# Nanobody variants against Bacillaceae ribonuclease H

The target was ribonuclease H from Bacillaceae.

Target sequence: MLEVYVDGAASGNPGPSGAGVVIKNKQQFISHQFYLGVLSNHEAEIFAVIKALEICKKEFPHEILSIRSDSKLVVDMIEKEHTKNSVFQPLLKQILTDMQAFPHCFIKWIPDNQNKNADKLAREIILLHKDKLT

Starting nanobody, numbered sequentially rather than by an antibody scheme: QGQLVESGGGLVQPGGSLRLSCADAGDGFRSSFMAWYRQAPGKERELVARIYALGFIYYADFVKGRFTISRDNAKSTLYLQMNSLKPEDTAMYYCAREEVDPSDEVNEYWGQGTRVTVSA

In silico complex, binder last:
């Protein structure tokens, strides 16, 4: 079983956004970060899940995944398999489809203080991108 | 808000191709989601395709690999390449720029549309 920590961060709402992904088990500790462009806070959290699933489909297609997010919106819409937001609906469909590619894949809400590594990665890529532009 | 101007519609035979273009004169093109919708006579407007941040793309199930959405950020232009056109694809096609506000409401900005007619 892989523990997959995801976090999206935005500098403003909307604003420059990043994603952090930490994949770990007893043998592995893997970090990824992605600049996402200008997004809302909630969009950044959703895309963090999408990027995590892309990585895991490529690198760990036969693993059991425990995805961990500190976003109640993201956890709730995935668990309920529903959102009223028409922009989020196709993103949710993609997430649900990608989750079915694994033997078992589930999402768990975690408090912010248990997601510090993913948060740091997400914020760091925003700063790195800002420095590149200046 | 920019002005969205669609072009490239027309009359085509079944199996033919068309390329739709949408020029966005506004400042928000690069930071927004861009989409194509269509509305056939007597039907509700429906999403055809949307291009998201990072180049994620959604296609409606009826597209079945026949259409390709793309964007050229330098020209602020959205495209829809439509191949293997069917009579069922006959509709007014609209370009949309979509933004999600902090309350998770979607703000939509529409073009006037371009007509596509597929008939023998």
């Amino acid at each position: 079983m892989l523990e997959v920590y995801v976090d999206g961060a935005a500098s403003g709402n909307p604003g420059p956004s990043g994603a952090g992904v930490v994949i770990k088990n007893k043998q592995q500790f893997i970090s990824h970060q992605f600049y996402l462009g200008v997004l809302s806070n909630h969009e950044a959290e959703i895309f963090a899940v999408i990027k995590a699933l892309e990585i895991c489909k490529k690198e760990f297609p036969h693993e059991i995944l425990s995805i961990r997010s500190d976003s109640k919106l993201v956890v709730d819409m995935i668990e309920k398999e529903h959102t009223k937001n028409s922009v989020f609906q196709p993103l949710l469909k993609q997430i649900l489809t990608d989750m079915q590619a694994f033997p078992h894949c589930f999402i768990k809400w975690i408090p912010d203080n248990q997601n510090k590594n993913a948060d740091k990665l997400a914020r760091e890529i925003i700063l790195l991108h800002k420095d590149k532009l200046t | 808000q920019g002005q969205l101007v669609e072009s490239g519609g027309g009359l085509v035979q079944p199996g033919g191709s068309l390329r739709l273009s949408c020029a966005d004169a506004g400042d928000g093109f690069r930071s927004s989601f861009m989409a194509w919708y269509r509305q056939a006579p007597g039907k509700e407007r429906e999403l055809v395709a949307r291009i998201y941040a990072l180049g994620f793309i959604y296609y409606a199930d009826f597209v079945k690999g026949r259409f390709t959405i793309s964007r050229d950020n330098a020209k602020s232009t959205l495209y829809l390449q439509m191949n293997s056109l069917k009579p069922e694809d006959t509709a007014m096609y609209y370009c949309a720029r979509e933004e999600v506000d902090p309350s998770d409401e979607v703000n939509e900005y529409w073009g006037q549309g371009t007509r596509v007619t597929v008939s023998a």

All structures and binding changes described here were computed rather than measured.

## Contacts across the three CDRs

Our calculations indicated that Leu54Ile/Asp104Gly disfavored complex formation relative to the starting design. Originally, Leu54 in CDR2 lay against target Leu36, while Asp104 in CDR3 touched target His42 and Phe88, hydrogen-bonded to that histidine, and bonded through its backbone to target Asn85. The mutant could not be placed reliably on the target, so its contacts offered no explanation. The starting design remained the current lead.

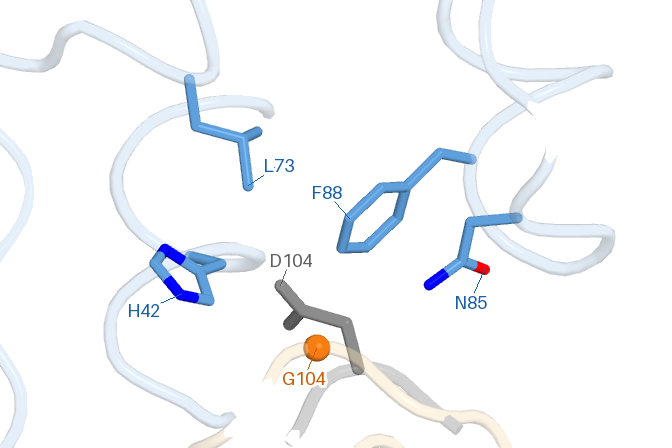
Asp104Gly beside target His42, Leu73, Asn85 and Phe88, with the old side chain in gray, the new residue in orange and the target in blue. Throughout, dashed lines are the polar contacts of just the one model drawn; a bond that most other predictions lack is treated as absent in the text.

For binding to the target, Arg50Met/Phe56Ile was predicted to be harmful, and this CDR2 pair was dropped. Arg50 had hydrogen-bonded to the backbone of target Ser86 and rested on target Val87, whereas Phe56 only grazed target Phe47. No dependable binding geometry emerged for the mutant. Methionine cannot supply arginine's side-chain hydrogen bond, a plausible cost, but the two substitutions were not separated.

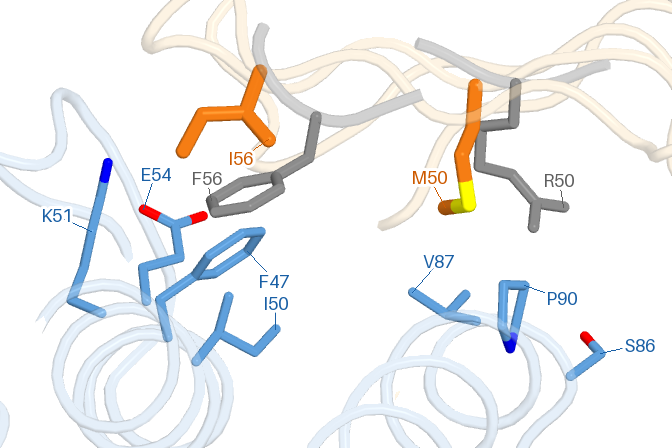
Arg50Met/Phe56Ile with nearby target residues, including Phe47, Ser86, Val87 and Pro90.

All told, the Phe33Pro/Leu54Ile mutant was expected to bind more strongly, and it became the current lead. In CDR1, Phe33 had contacted target Leu39, Glu43 and Val87, of which proline retained only Val87. Ile54 kept target Leu36 and also reached target Phe47, while binder Arg50 lost its contact with target Val87. Proline may have stiffened CDR1, or isoleucine may have fitted the hydrophobic patch better.

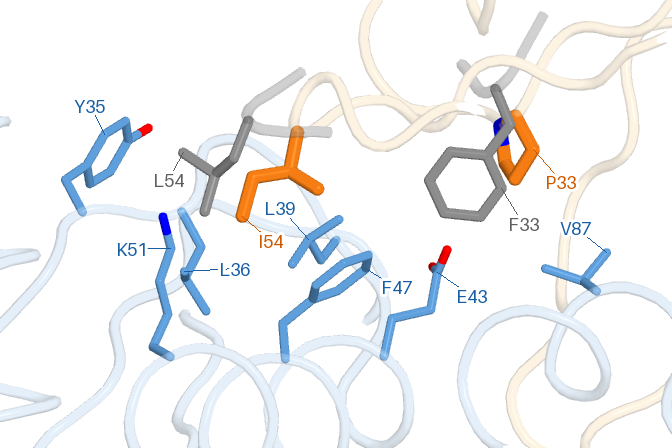
Phe33Pro/Leu54Ile among target residues including Leu36, Leu39, Glu43, Phe47 and Val87.

Asp104Gly was then evaluated alone, and the prediction was strongly favorable. Glycine preserved the backbone hydrogen bond to target Asn85 but gave up target His42 and Phe88. Elsewhere, binder Ser31, Pro33 and Glu98 gained contacts with target Pro14, Glu43 and Val87, respectively. Removing a charged group from beside an aromatic ring may have let the binder settle more closely.

This mutant became the current lead. It differed from the earlier Leu54Ile/Asp104Gly mutant only in having Pro33, so the value of that pair evidently depended on position 33.

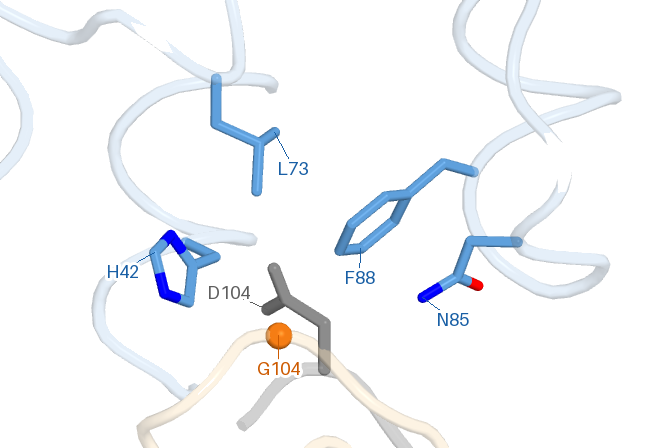
Asp104Gly with target His42, Leu73, Asn85 and Phe88.

The calculations indicated that Pro33Ala/Glu108Asp disfavored complex formation, and neither substitution was kept. Pro33 had sat against target Glu43 and Val87, but alanine only brushed the latter. In CDR3, the shorter Asp108 lost the faint contact that glutamate had made with target Ser86. Poorer packing at position 33 seemed the likelier cause, although it was not isolated.

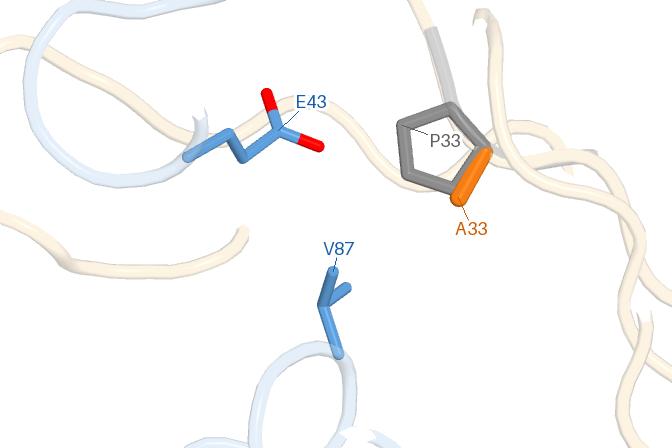
Pro33Ala beside target Glu43 and Val87.

For binding to the target, Glu108Thr was computed to be essentially inconsequential, and the current lead kept Glu108. Threonine made no consistent contact in place of glutamate's glancing approach to target Ser86, suggesting that this interaction contributed little.

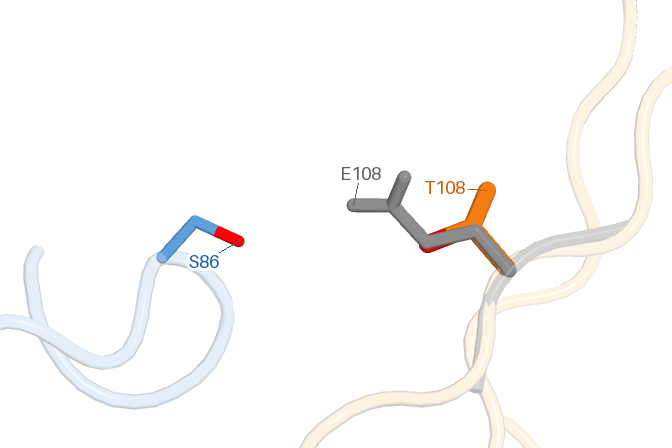
Glu108Thr near target Ser86.

## The CDR2 aromatics and the surroundings of target Val87

Overall, the Tyr52Phe mutant was predicted to bind far more weakly and was set aside. Tyr52 had nestled against target Phe47, Val87 and Leu91 and hydrogen-bonded to the backbone of that valine. With phenylalanine, the binder had no well-defined placement. Because the substitution removed only the hydroxyl, the result pointed to this hydrogen bond as an anchor within an otherwise hydrophobic patch.

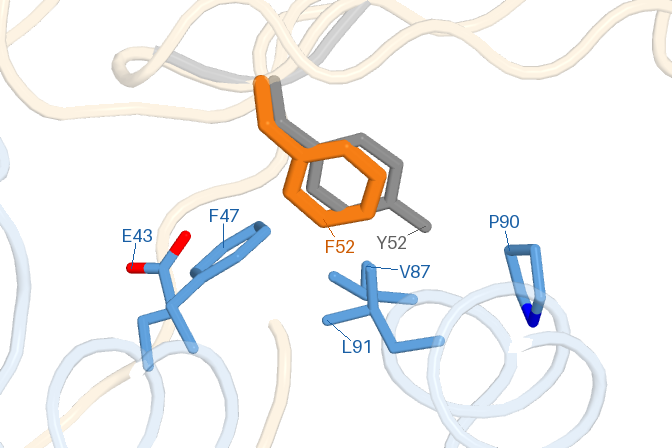
Tyr52Phe with target Glu43, Phe47, Val87, Pro90 and Leu91.

Tyr58Phe was assessed next, and its computed effect on binding was neutral. Both rings leaned on Pro90, in a target helix, so the hydroxyl appeared dispensable here. Unlike that of Tyr52, it had formed no hydrogen bond to the target. The current lead retained Tyr58.

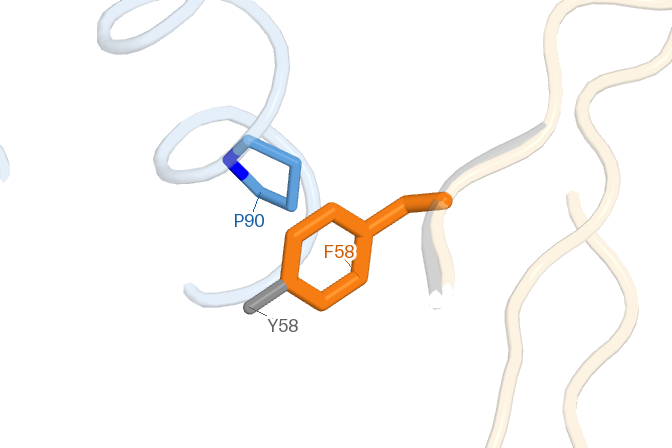
Tyr58Phe beside target Pro90.

Our calculations indicated that Arg50Asn/Val100Tyr strongly disfavored complex formation, and the pair was discarded. Arg50 had bonded to the backbone of target Ser86, and Val100 in CDR3 had fitted among target Ser40, Glu43, Val87 and Phe88. The mutant yielded no trustworthy complex. Asparagine may have been too short to reach the backbone, or tyrosine too bulky for the space that valine filled.

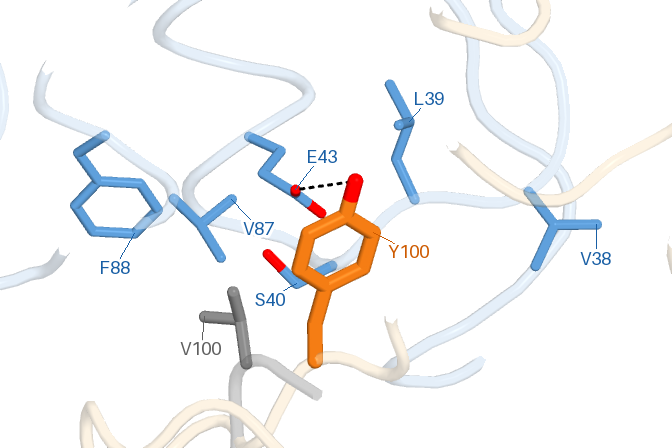
Val100Tyr among target Val38, Leu39, Ser40, Glu43, Val87 and Phe88.

For predicted binding, Pro33Ala/Met34Ile was harmful, leaving the current lead unchanged. Ala33 again lost target Glu43 and scarcely reached target Val87, while binder residue 34 had no persistent target contact as either methionine or isoleucine. The repeated loss strengthened the case for proline, though an indirect effect of Ile34 on CDR1 could not be excluded.

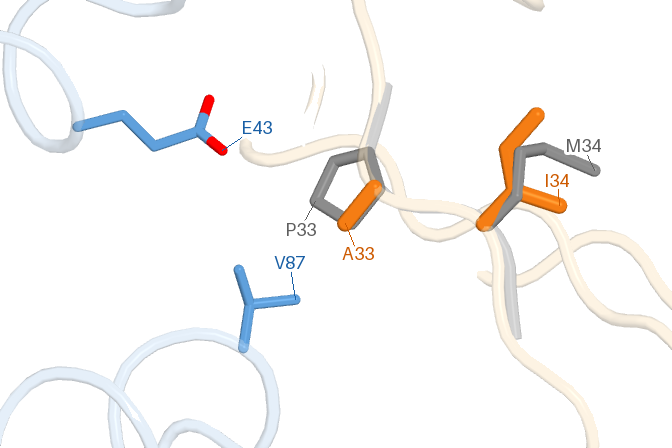
Pro33Ala/Met34Ile with target Glu43 and Val87.

All told, the Ser31Thr/Tyr52Arg mutant was expected to bind much more weakly and was not retained. Ser31 in CDR1 had contacted target Pro14 and Val38, and Tyr52 had engaged target Phe47, Val87 and Leu91. The mutant's position on the target was uncertain. A flexible, charged arginine probably suited that hydrophobic patch poorly, but the share due to threonine was unknown.

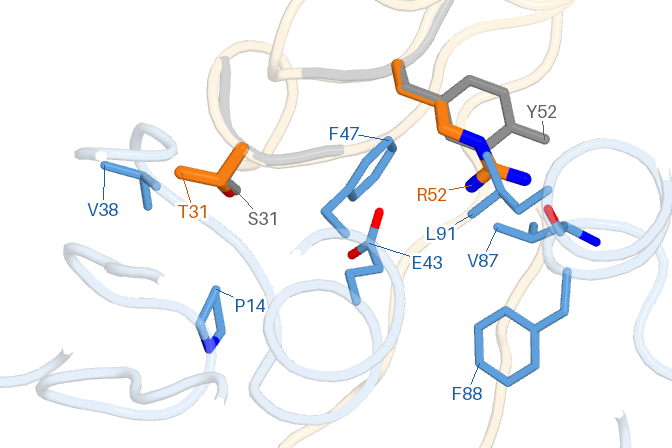
Ser31Thr/Tyr52Arg superimposed on the earlier design's pose, with target residues including Pro14, Val38, Phe47, Val87 and Leu91.

## CDR3 beside target His42 and Phe88

Ser103Ala/Gly104Ala was evaluated for its effect on binding, and the prediction was favorable. Binder residue 103 only skimmed target His42 before and after. Ala104 kept the backbone hydrogen bond to target Asn85 and added packing against target His42 and Phe88. A methyl group plausibly filled this space without aspartate's charge, although Ala103 may also have contributed. Both substitutions entered the current lead.

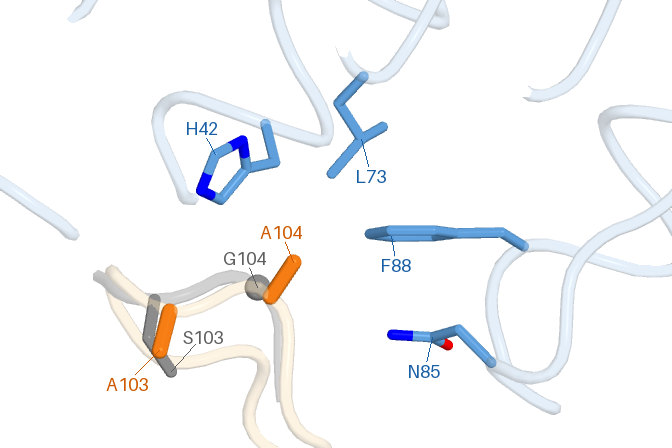
Ser103Ala/Gly104Ala beside target His42, Leu73, Asn85 and Phe88.

The calculations indicated that Asp101Tyr/Ala104Gln greatly disfavored complex formation, so neither was carried forward. Binder residue 101 stayed in marginal contact with target His42. Gln104 held the backbone bond to target Asn85 but lay against target Leu73 instead of His42 and Phe88, and binder Pro33 lost target Glu43.

A new salt bridge from framework Asp61 to target Lys93, and a contact from binder Pro102 to target Asn13, did not compensate. Glutamine may have been too long and polar for alanine's niche, though Tyr101 could also have disturbed the loop.

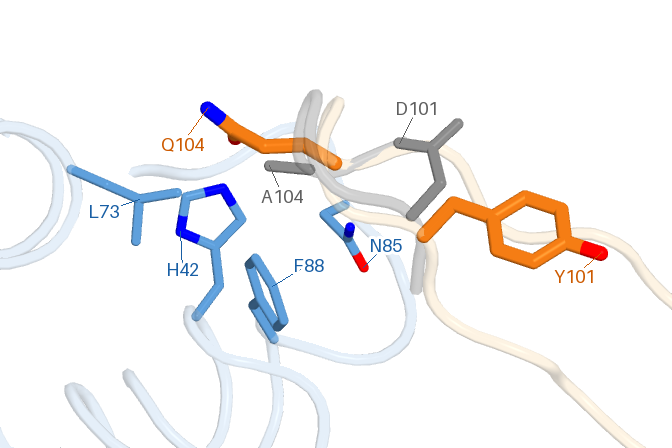
Asp101Tyr/Ala104Gln with target His42, Leu73, Asn85 and Phe88.

## The target surface from Ser86 to Leu91

For binding to the target, Tyr58Asp was predicted to make little difference, and Tyr58 was kept. Aspartate contacted target Pro90 as tyrosine had, which suggested that this position did not require an aromatic ring.

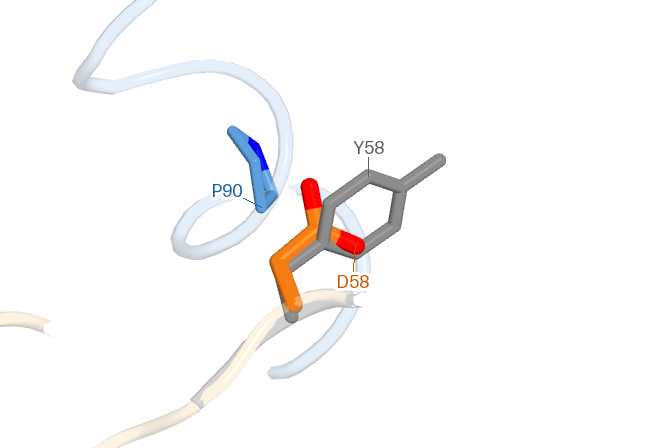
Tyr58Asp beside target Pro90.

Overall, the Tyr58Phe/Glu98Arg mutant was modelled as binding far more weakly and was dropped. Phe58 stayed on target Pro90, but Arg98 in CDR3 traded glutamate's contact with target Val87 for a salt bridge to target Glu43, and the binder shifted. Its Ser31 lost packing against target Pro14 and Val38 while gaining a backbone-to-backbone hydrogen bond with the latter. Binder Tyr52 gained target Leu39, and binder Pro33 lost target Glu43.

Since Tyr58Phe alone had been neutral in the previous lead, Arg98 was the probable cause. Its salt bridge apparently came at the expense of the overall fit.

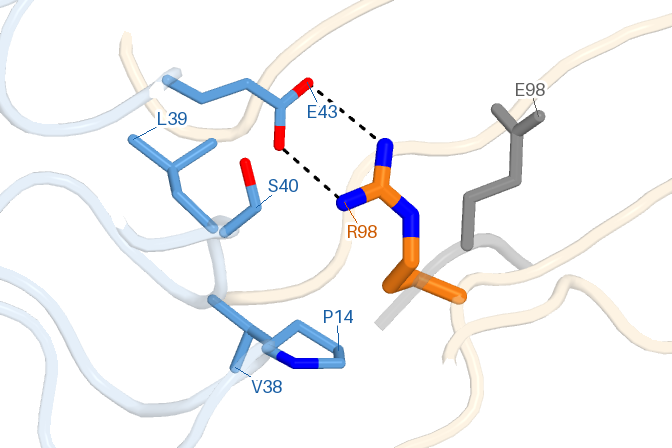
Glu98Arg with the old binder superimposed on the new pose, showing target Pro14, Val38, Leu39, Ser40 and Glu43.

Tyr52Leu/Pro102Arg was evaluated, and the computed effect on binding was strongly unfavorable. In the current lead, which was retained, Tyr52 held the patch around target Val87, and the Pro102 backbone hydrogen-bonded to target His42. The mutant found no reliable orientation. Leucine is hydrophobic but lacks tyrosine's ring and hydroxyl, and replacing proline may have loosened CDR3; either could have contributed.

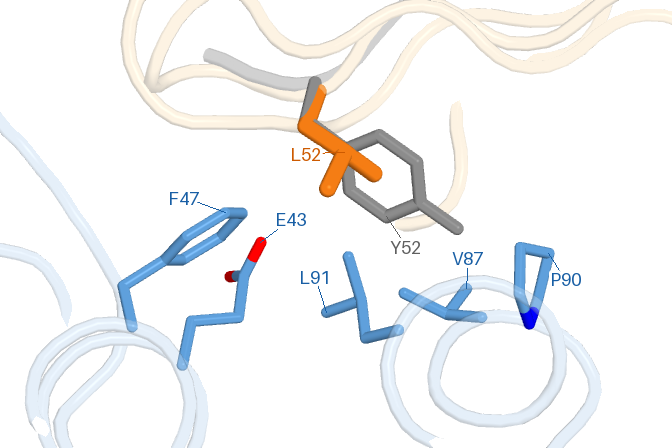
Tyr52Leu overlaid on the earlier design's pose, with target Glu43, Phe47, Val87, Pro90 and Leu91.

Our calculations indicated that Arg50Leu/Tyr52Phe strongly disfavored complex formation, and the pair was not adopted. Phe52 still contacted target Phe47, Val87 and Leu91, and Leu50 reached target Pro90, but the hydrogen bonds to the target backbone at Ser86 and Val87 were gone. Binder Pro33 also lost target Glu43, and both the Pro102 hydrogen bond and the Ala104 contact with target His42 disappeared. Hydrophobic packing alone apparently could not replace the polar anchors.

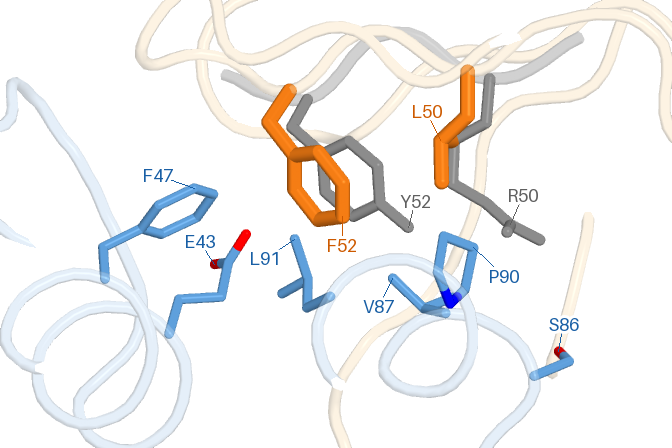
Arg50Leu/Tyr52Phe with target Glu43, Phe47, Ser86, Val87, Pro90 and Leu91.

## The interface as a whole

The best design overall carried Phe33Pro/Leu54Ile/Ser103Ala/Asp104Ala. Its interface was confidently modelled, and its predicted binding was far better than that of the starting nanobody.

Final sequence: QGQLVESGGGLVQPGGSLRLSCADAGDGFRSSPMAWYRQAPGKERELVARIYAIGFIYYADFVKGRFTISRDNAKSTLYLQMNSLKPEDTAMYYCAREEVDPAAEVNEYWGQGTRVTVSA

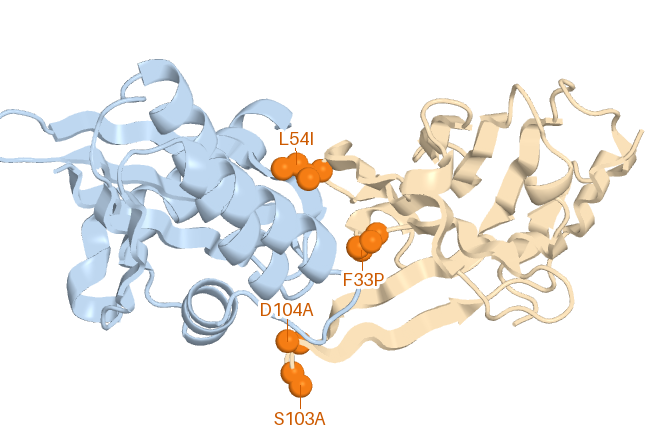
The final complex, with the target in pale blue, the binder in pale orange and side chains that differ from the start as orange spheres.

The predictions favored a binder that surrounded target Val87 with close packing and hydrogen-bonded to the backbone of its loop. The clearest requirement was tyrosine at binder position 52, with a ring for target Phe47 and Leu91 and a hydroxyl for the backbone. Binder Arg50, reaching target Ser86, and the compact Val100, beside target Val87 and Phe88, also appeared worth preserving, although both were changed only in pairs.

Around this core, the preferred binder had proline at position 33, a hydrophobic isoleucine at 54 against target Leu36 and Phe47, and a small, uncharged residue at 104 beside target His42 and Phe88. Its Phe56 added packing against target Phe47, Leu91 and Gln94. Binder positions 58 and 108 tolerated the single substitutions tried.

The predictions argued against removing the CDR2 hydrogen bonds and, less directly, against bulky residues at binder positions 100 and 104 or arginine at 98. They favored preserving the overall fit over gaining a salt bridge at its expense.